# Side-chain swaps in an antibody Fv against the elastase inhibitor AFLEI

The starting design was an antibody Fv set against the helices and adjoining loops of AFLEI, from Aspergillus flavus. Nobody measured binding; every structure and outcome here is a computed prediction.

Target: DPATCEKEAQFVKQELIGQPYTDAVANALQSNPIRVLHPGDMITMEYIASRLNIQVNENNEIISAHCA

Starting Fv: VH: QVQLVQSGAEVKKPGASVKVSCKGSGYTSRGYILHWVRQAPGQRLEWIGEIFQGLGTAKYNQKFKGRVTLTVDISASTAYMELSSLRSEDTAVYYCARTDIVTEETIWGQGTLVTVSS VL: DVVMTQSPLSLPVTPGEPASISCRSSQSLLNNNGFLSLNWYLQKPGQSPQLLIYGASNRQSGVPDRFSGSGSGTDFTLKISRVEAEDVGVYYCMQSVQSPHTFGQGTKVEIK

Predicted complex (target, then binder):
Amino acid sequence: DPATCEKEAQFVKQELIGQPYTDAVANALQSNPIRVLHPGDMITMEYIASRLNIQVNENNEIISAHCA
Amino acid sequence: QVQLVQSGAEVKKPGASVKVSCKGSGYTSRGYILHWVRQAPGQRLEWIGEIFQGLGTAKYNQKFKGRVTLTVDISASTAYMELSSLRSEDTAVYYCARTDIVTEETIWGQGTLVTVSS
Amino acid sequence: DVVMTQSPLSLPVTPGEPASISCRSSQSLLNNNGFLSLNWYLQKPGQSPQLLIYGASNRQSGVPDRFSGSGSGTDFTLKISRVEAEDVGVYYCMQSVQSPHTFGQGTKVEIK
């Protein structure tokens, strides 16, 4: 659901930046699918409005989130 | 040693509703997952559902669909589970538990006995 | 629903000896984010459950290092390297890879 993804992306950006990405974080969210993006990942170019992308750094800390 | 405090034991008739409270110390805006689990006499643990404090969003075991409502009152640091249309097979101890989504630490309440009898 | 099967269901133990509990799931507990969503709980007599192990192998803070978890896919093990009298109670595994979350039948550990 795109609306759920947008609400959750905003929540992640507002509340979880700098925190580790854990199984509990994933379980707290309703978005499906969730795609975790690591530094240097090669990703497909397709747009999926309901897919939550969570970017992490080398230390597995959340740095951004968006729907695509 | 932090512990969640649940409301006291309840005795209900079939068809009634019960609302169990679960109060914890501590609060963060990023939130906790509040889990609800029950245990009927002599039976295994059974997951009822959970609610994410940060967004107020809940997931339910479909076995209880339409009969369970989970809510959180952030200002009171209290989660609630309401179970309606009670049946004798709902007799159980009801537990809440809280998981910090960052540390994954989990603490439990003491349990609330709900007895449904005519 | 994911079926969780524990073995044995009753485990009499002698203090100082090791103990091992098996948990099998009807489907893989590896989620699409690479986490094993398998927890172990202990319910001591007359008490609430307490979390021992999350993510198959991570001890919760305050859990003694005599407890360890291992396994992958569908087969998981909880080990107690040297059982103490305070370890008696019912041990449950639980999966949280999909809704509804489900528990095993429990393994009752008692002093023989």

Numbering runs sequentially along each chain, with binder residues marked heavy or light. Heavy Phe52, Leu55 and Ile101 covered a hydrophobic patch around target Phe11, Leu16 and Ala28, while light CDR1 met target Tyr21 and Asp23. Each candidate was built on the best design so far, the template.

## Light Asn33 to Glu and Ser37 to Leu

Light Asn33 had hydrogen-bonded to target Tyr21, and light Ser37 to target Asp23. The predicted outcome for target engagement was a loss. Both new side chains packed without those bonds, and light Asn31 also let go of target Asp23, so lost hydrogen bonding was a plausible cause.

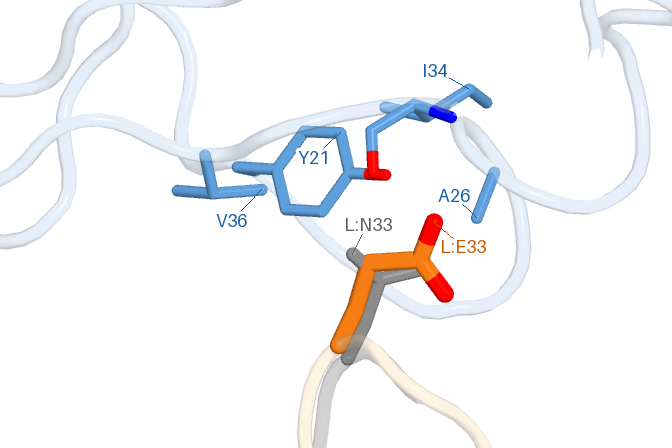
Light Asn33 (gray) to Glu (orange), with target Tyr21 and Val36 in blue. Dashes in these pictures mark polar contacts in a single prediction; the discussion ignores those that don't recur across predictions.

## Heavy Ala58 to Thr; light Ser37 to Leu and Ser96 to Thr

Heavy Ala58's backbone had bonded to target Gln30, light Ser37 held target Asp23, and light Ser96 grazed target Asn27. The variant was modelled as affinity-reducing. The backbone bond survived, but leucine again replaced a hydroxyl bonded to the carboxylate, probably a poor trade.

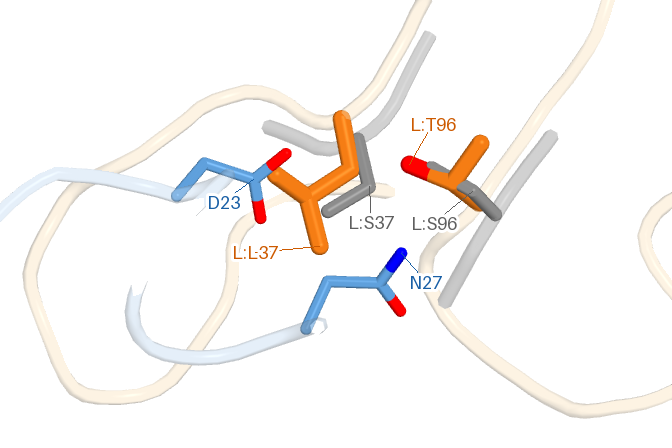
Light Ser37 to Leu and Ser96 to Thr, with target Asp23 and Asn27.

## Heavy Asp100 to Glu; light Asn33 to Glu, Phe35 to His and His101 to Tyr

Light Phe35 had lain across target Tyr21, Thr22 and Asp23, and light Asn33 bonded to that tyrosine. Heavy Asp100 brushed target Ala24; light His101 had no steady partner.

Together, the swaps were a predicted improvement for binding, and this became the template. Light Glu33 reached target Val36, and light His35 hydrogen-bonded to target Asp23 as light Ser37 released it. A ring that donates a hydrogen bond may suit this acid, though no swap was isolated.

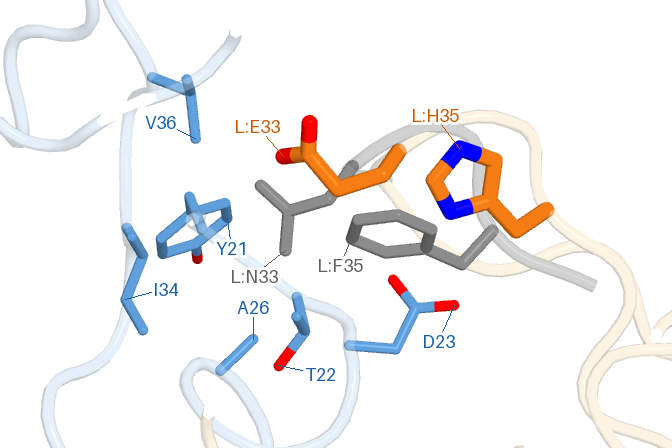
Light Asn33 to Glu and Phe35 to His, with target Tyr21, Asp23 and Val36.

## Heavy Gly31 to Asn; light Ser96 to Thr

Neither old residue had a steady contact. Predicted binding improved slightly over the template, and both swaps were kept. The new side chains only skimmed the target, but heavy Arg30 gained a salt bridge to target Glu15, suggesting an indirect effect.

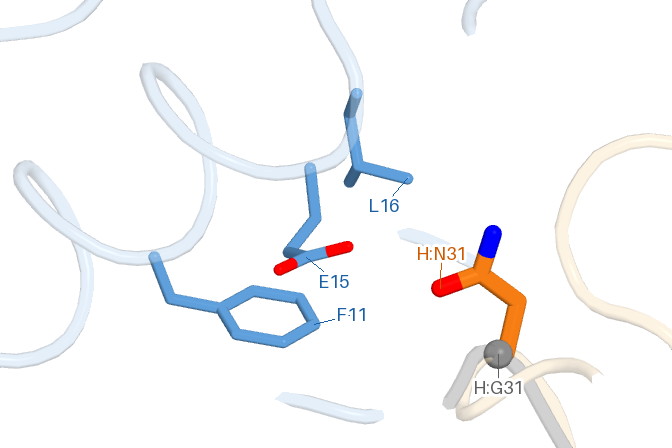
Heavy Gly31 to Asn, with target Phe11, Glu15 and Leu16.

## Heavy Asn31 to Leu and Val102 to Thr; light Glu33 to Asp and His35 to Phe

Heavy Asn31 had skimmed the hydrophobic patch and heavy Val102 touched target Gln19; light Glu33 and His35 met target Val36 and Asp23. The computed outcome was essentially no change, so the template stayed. Heavy Leu31 settled on target Phe11 and Leu16, and light Asp33 bonded to target Tyr21, perhaps offsetting the loss of the histidine's bond and the salt bridge.

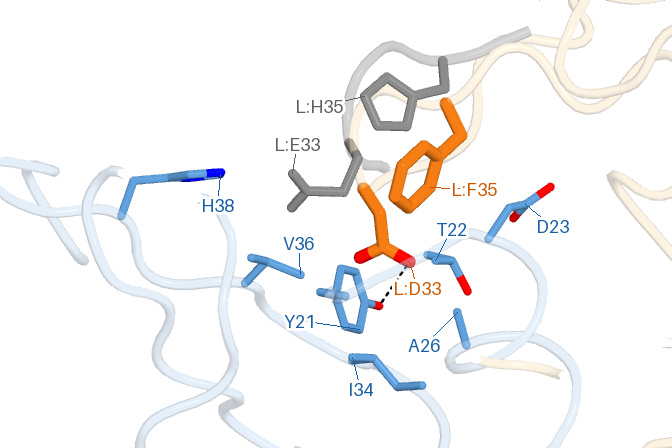
Light Glu33 to Asp and His35 to Phe, with target Tyr21, Asp23 and Val36.

## Heavy Ala58 to Thr; light Gln60 to Ala

Heavy Ala58 had bonded to target Gln30, while light Gln60 lay outside the interface. The pair was predicted to be about affinity-neutral and was dropped. Threonine kept the bond, as expected for a backbone contact.

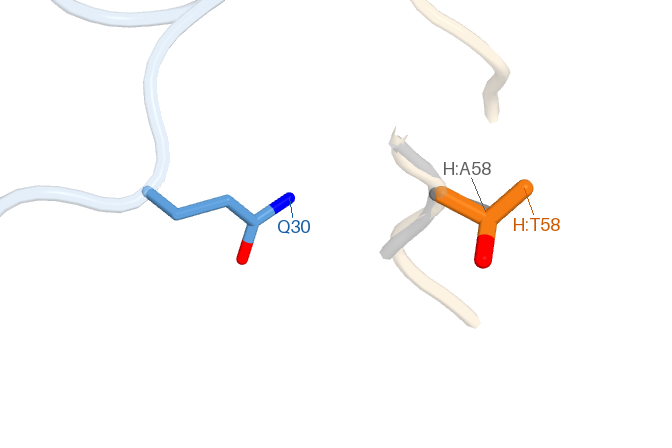
Heavy Ala58 to Thr, with target Gln30.

## Heavy Thr99 to Leu; light Ser37 to Leu

Heavy Thr99 had grazed target Ala24, and light Ser37 now lacked a steady partner. In this binder, the leucines were a large predicted setback. Light Leu37 met target Asp23, but the Fv shifted, and heavy Ile101 lost its contact with target Leu16 and its bond to target Thr22. The added bulk may have fitted poorly in these surroundings.

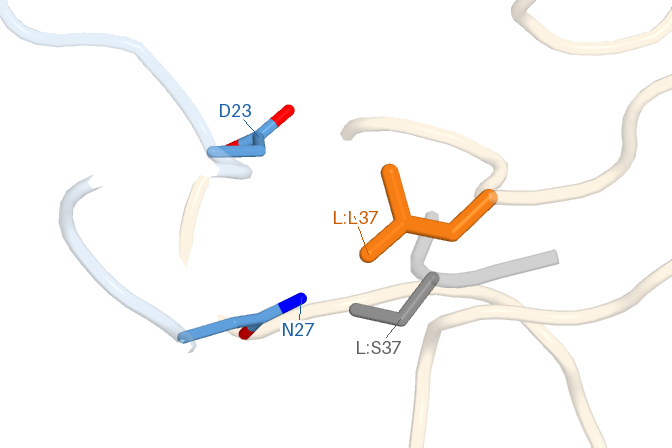
Light Ser37 to Leu, with target Asp23 and Asn27.

## Heavy Arg30 to Leu, Phe52 to Trp and Leu55 to Trp

All three old residues had touched target Phe11, with the arginine also pairing with target Glu15. Predicted binding was far weaker than the template's. The salt bridge vanished, and heavy Trp52 spread onto target Leu16 while heavy Ile101 lost it. Crowding, lost charge pairing or both could have been responsible.

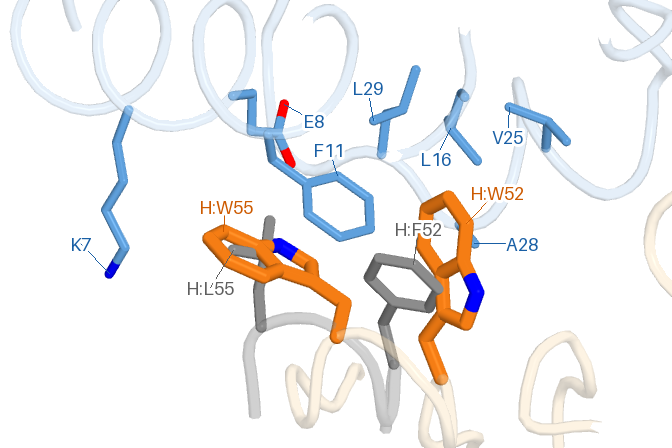
Heavy Phe52 to Trp and Leu55 to Trp, with target Lys7, Phe11 and Leu16.

## Heavy Leu34 to Met and Thr99 to Leu; light Ser37 to Leu

Only heavy Thr99 had reached the target, faintly, at its Ala24. The modelled outcome was little change, and the template stood. Heavy Leu99 rested on target Ala24 and light Leu37 on target Asp23. These leucines had fared far worse without heavy Met34, which made no steady target contact and may have helped the Fv accommodate them.

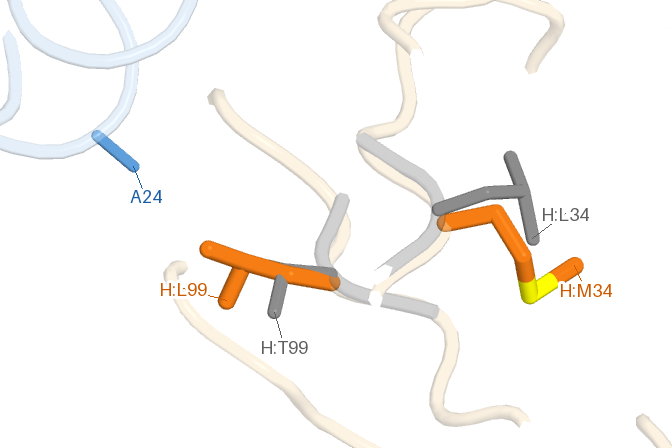
Heavy Thr99 to Leu and Leu34 to Met, with target Ala24.

## Heavy Leu55 to Phe and Glu104 to Ala; light Tyr101 to His

Heavy Leu55 had covered target Lys7, Glu8 and Phe11, heavy Glu104 lay against target Thr22 and Ala24, and light Tyr101 brushed target Asn27. The variant was predicted to reduce affinity sharply. The Fv could not be placed reliably, leaving no contacts to explain why.

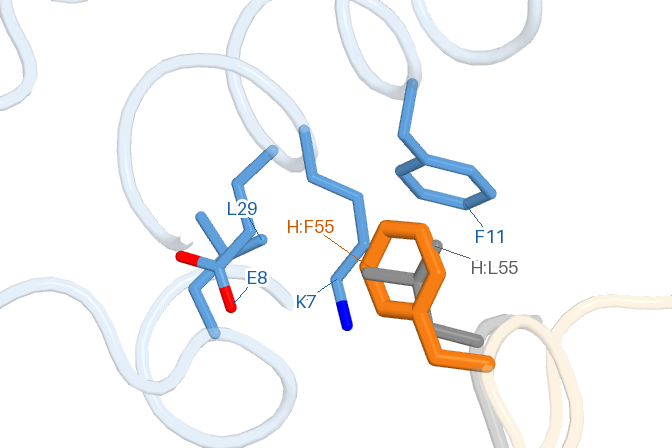
Heavy Leu55 to Phe, with target Lys7, Glu8 and Phe11.

## Heavy Ala58 to Thr and Thr106 to Glu; light Glu33 to Leu and Ser99 to Thr

Heavy Ala58 had held target Gln30 and light Glu33 touched target Val36; the others had no lasting contacts. The set was roughly neutral for computed binding and was not kept. Light Leu33 moved onto target Tyr21 and Asp23, apparently an even exchange.

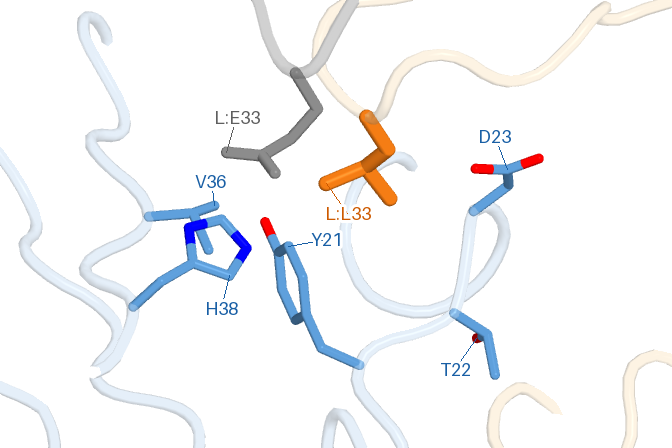
Light Glu33 to Leu, with target Tyr21, Asp23 and Val36.

## Heavy Arg30 to Tyr, Asn31 to Ile and Lys59 to His; light Asn31 to Tyr

Heavy Arg30 and Asn31 had faced target Phe11 and Glu15. Heavy Lys59 bonded to the backbone of target Asn27 and Leu29, and light Asn31 to target Asp23. Predicted binding fell far below the template's. No trustworthy complex emerged, so blaming the removal of these polar anchors remains a guess.

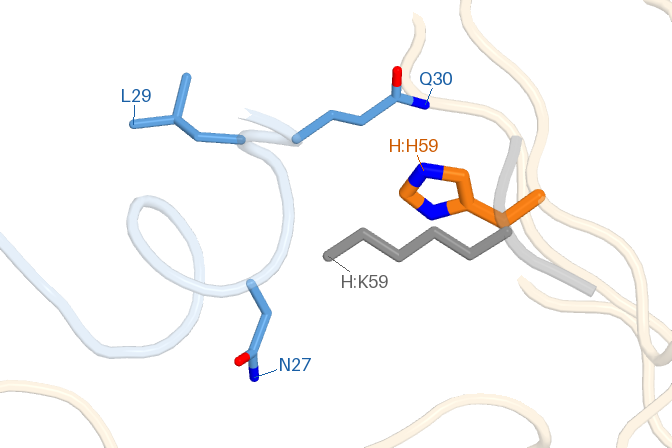
Heavy Lys59 to His, with target Asn27, Leu29 and Gln30.

## Heavy Glu100 to Asp; light His35 to Phe and Tyr101 to His

Light His35 had bonded to target Asp23 and light Tyr101 grazed target Asn27; heavy Glu100 had no steady partner. The predicted outcome of these reversions was a loss of engagement. Light Phe35 packed broadly without the bond, and light Glu33 left target Val36. Phenylalanine had been tolerated in another combination, so the other reversions may have contributed.

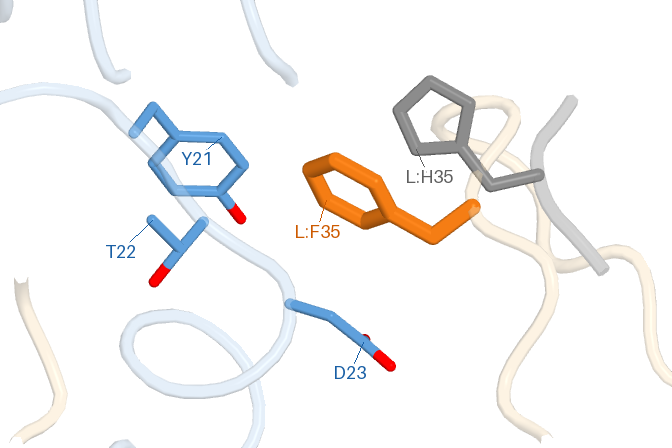
Light His35 to Phe, with target Tyr21, Thr22 and Asp23.

## Heavy Gln53 to Ala and Ala58 to Thr; light Ser37 to Leu

Only heavy Ala58 had a steady contact, its backbone bond to target Gln30. The variant was modelled as slightly affinity-enhancing and became the template. Light Leu37 leaned on target Asp23, this time without displacing a serine bond. Heavy Glu104 gained bonds to the backbone of target Asp23 and Ala24, perhaps outweighing its closeness to that acid and the loss of heavy Arg30's salt bridge.

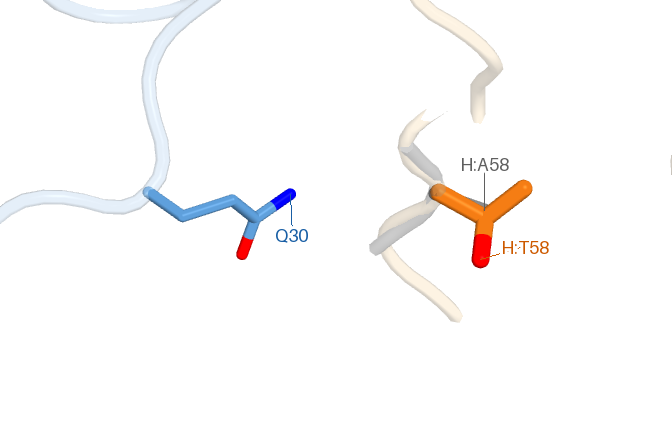
Heavy Ala58 to Thr, with target Gln30.

## Heavy Asn31 to Phe; light Tyr101 to Thr

Heavy Asn31 had come to rest on target Leu16, and light Tyr101 brushed target Asn27. The pair was a slight setback for predicted binding. Heavy Phe31 covered more surface and the salt bridge returned, but heavy Glu104 and light Thr96 lost hydrogen bonds, which may have mattered more.

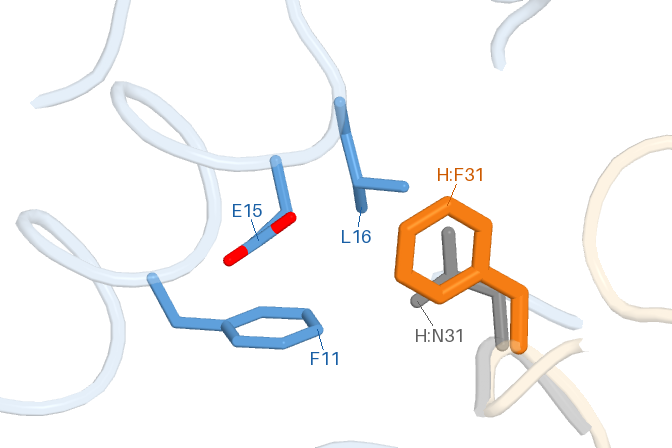
Heavy Asn31 to Phe, with target Phe11, Glu15 and Leu16.

## The resulting design and what the target wants

The best design carried heavy Gly31 to Asn, Gln53 to Ala, Ala58 to Thr and Asp100 to Glu, plus light Asn33 to Glu, Phe35 to His, Ser37 to Leu, Ser96 to Thr and His101 to Tyr. Its predicted binding was far better than the starting design's, with a confidently modelled interface.

Final Fv: VH: QVQLVQSGAEVKKPGASVKVSCKGSGYTSRNYILHWVRQAPGQRLEWIGEIFAGLGTTKYNQKFKGRVTLTVDISASTAYMELSSLRSEDTAVYYCARTEIVTEETIWGQGTLVTVSS VL: DVVMTQSPLSLPVTPGEPASISCRSSQSLLNNEGHLLLNWYLQKPGQSPQLLIYGASNRQSGVPDRFSGSGSGTDFTLKISRVEAEDVGVYYCMQTVQSPYTFGQGTKVEIK

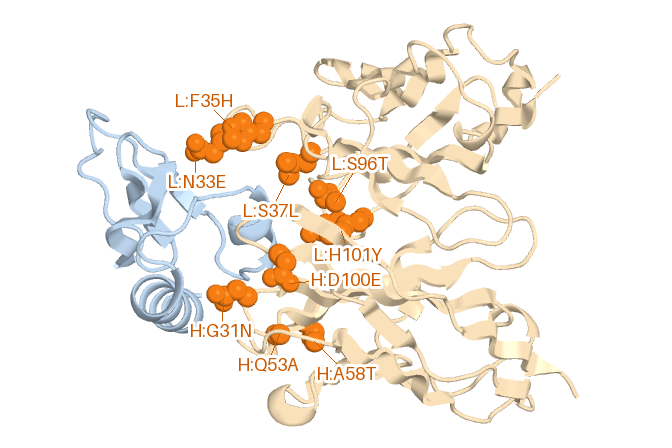
The final complex, with the target pale blue, the binder pale orange and the changed side chains as orange spheres.

The predictions favored hydrophobic side chains at heavy Phe52, Leu55 and Ile101, covering target Phe11, Leu16, Ala24 and Ala28. Around target Asp23 they favored hydrogen-bond donors, here light Asn31 and His35. Heavy Lys59 and Glu104 supplied long polar side chains that reached the target backbone. Heavy position 58 worked through its own backbone, and light position 33 accepted several residues.

Combinations to avoid included those with larger aromatics at heavy positions 52 and 55, or with several polar anchors removed at once. Every candidate that replaced light Tyr101 also fared worse, although its faint contact does not explain why. Leucine at light position 37 was tolerated only once the serine no longer held target Asp23, and even then not always. Because the swaps came in groups, these preferences for single positions remain inferences.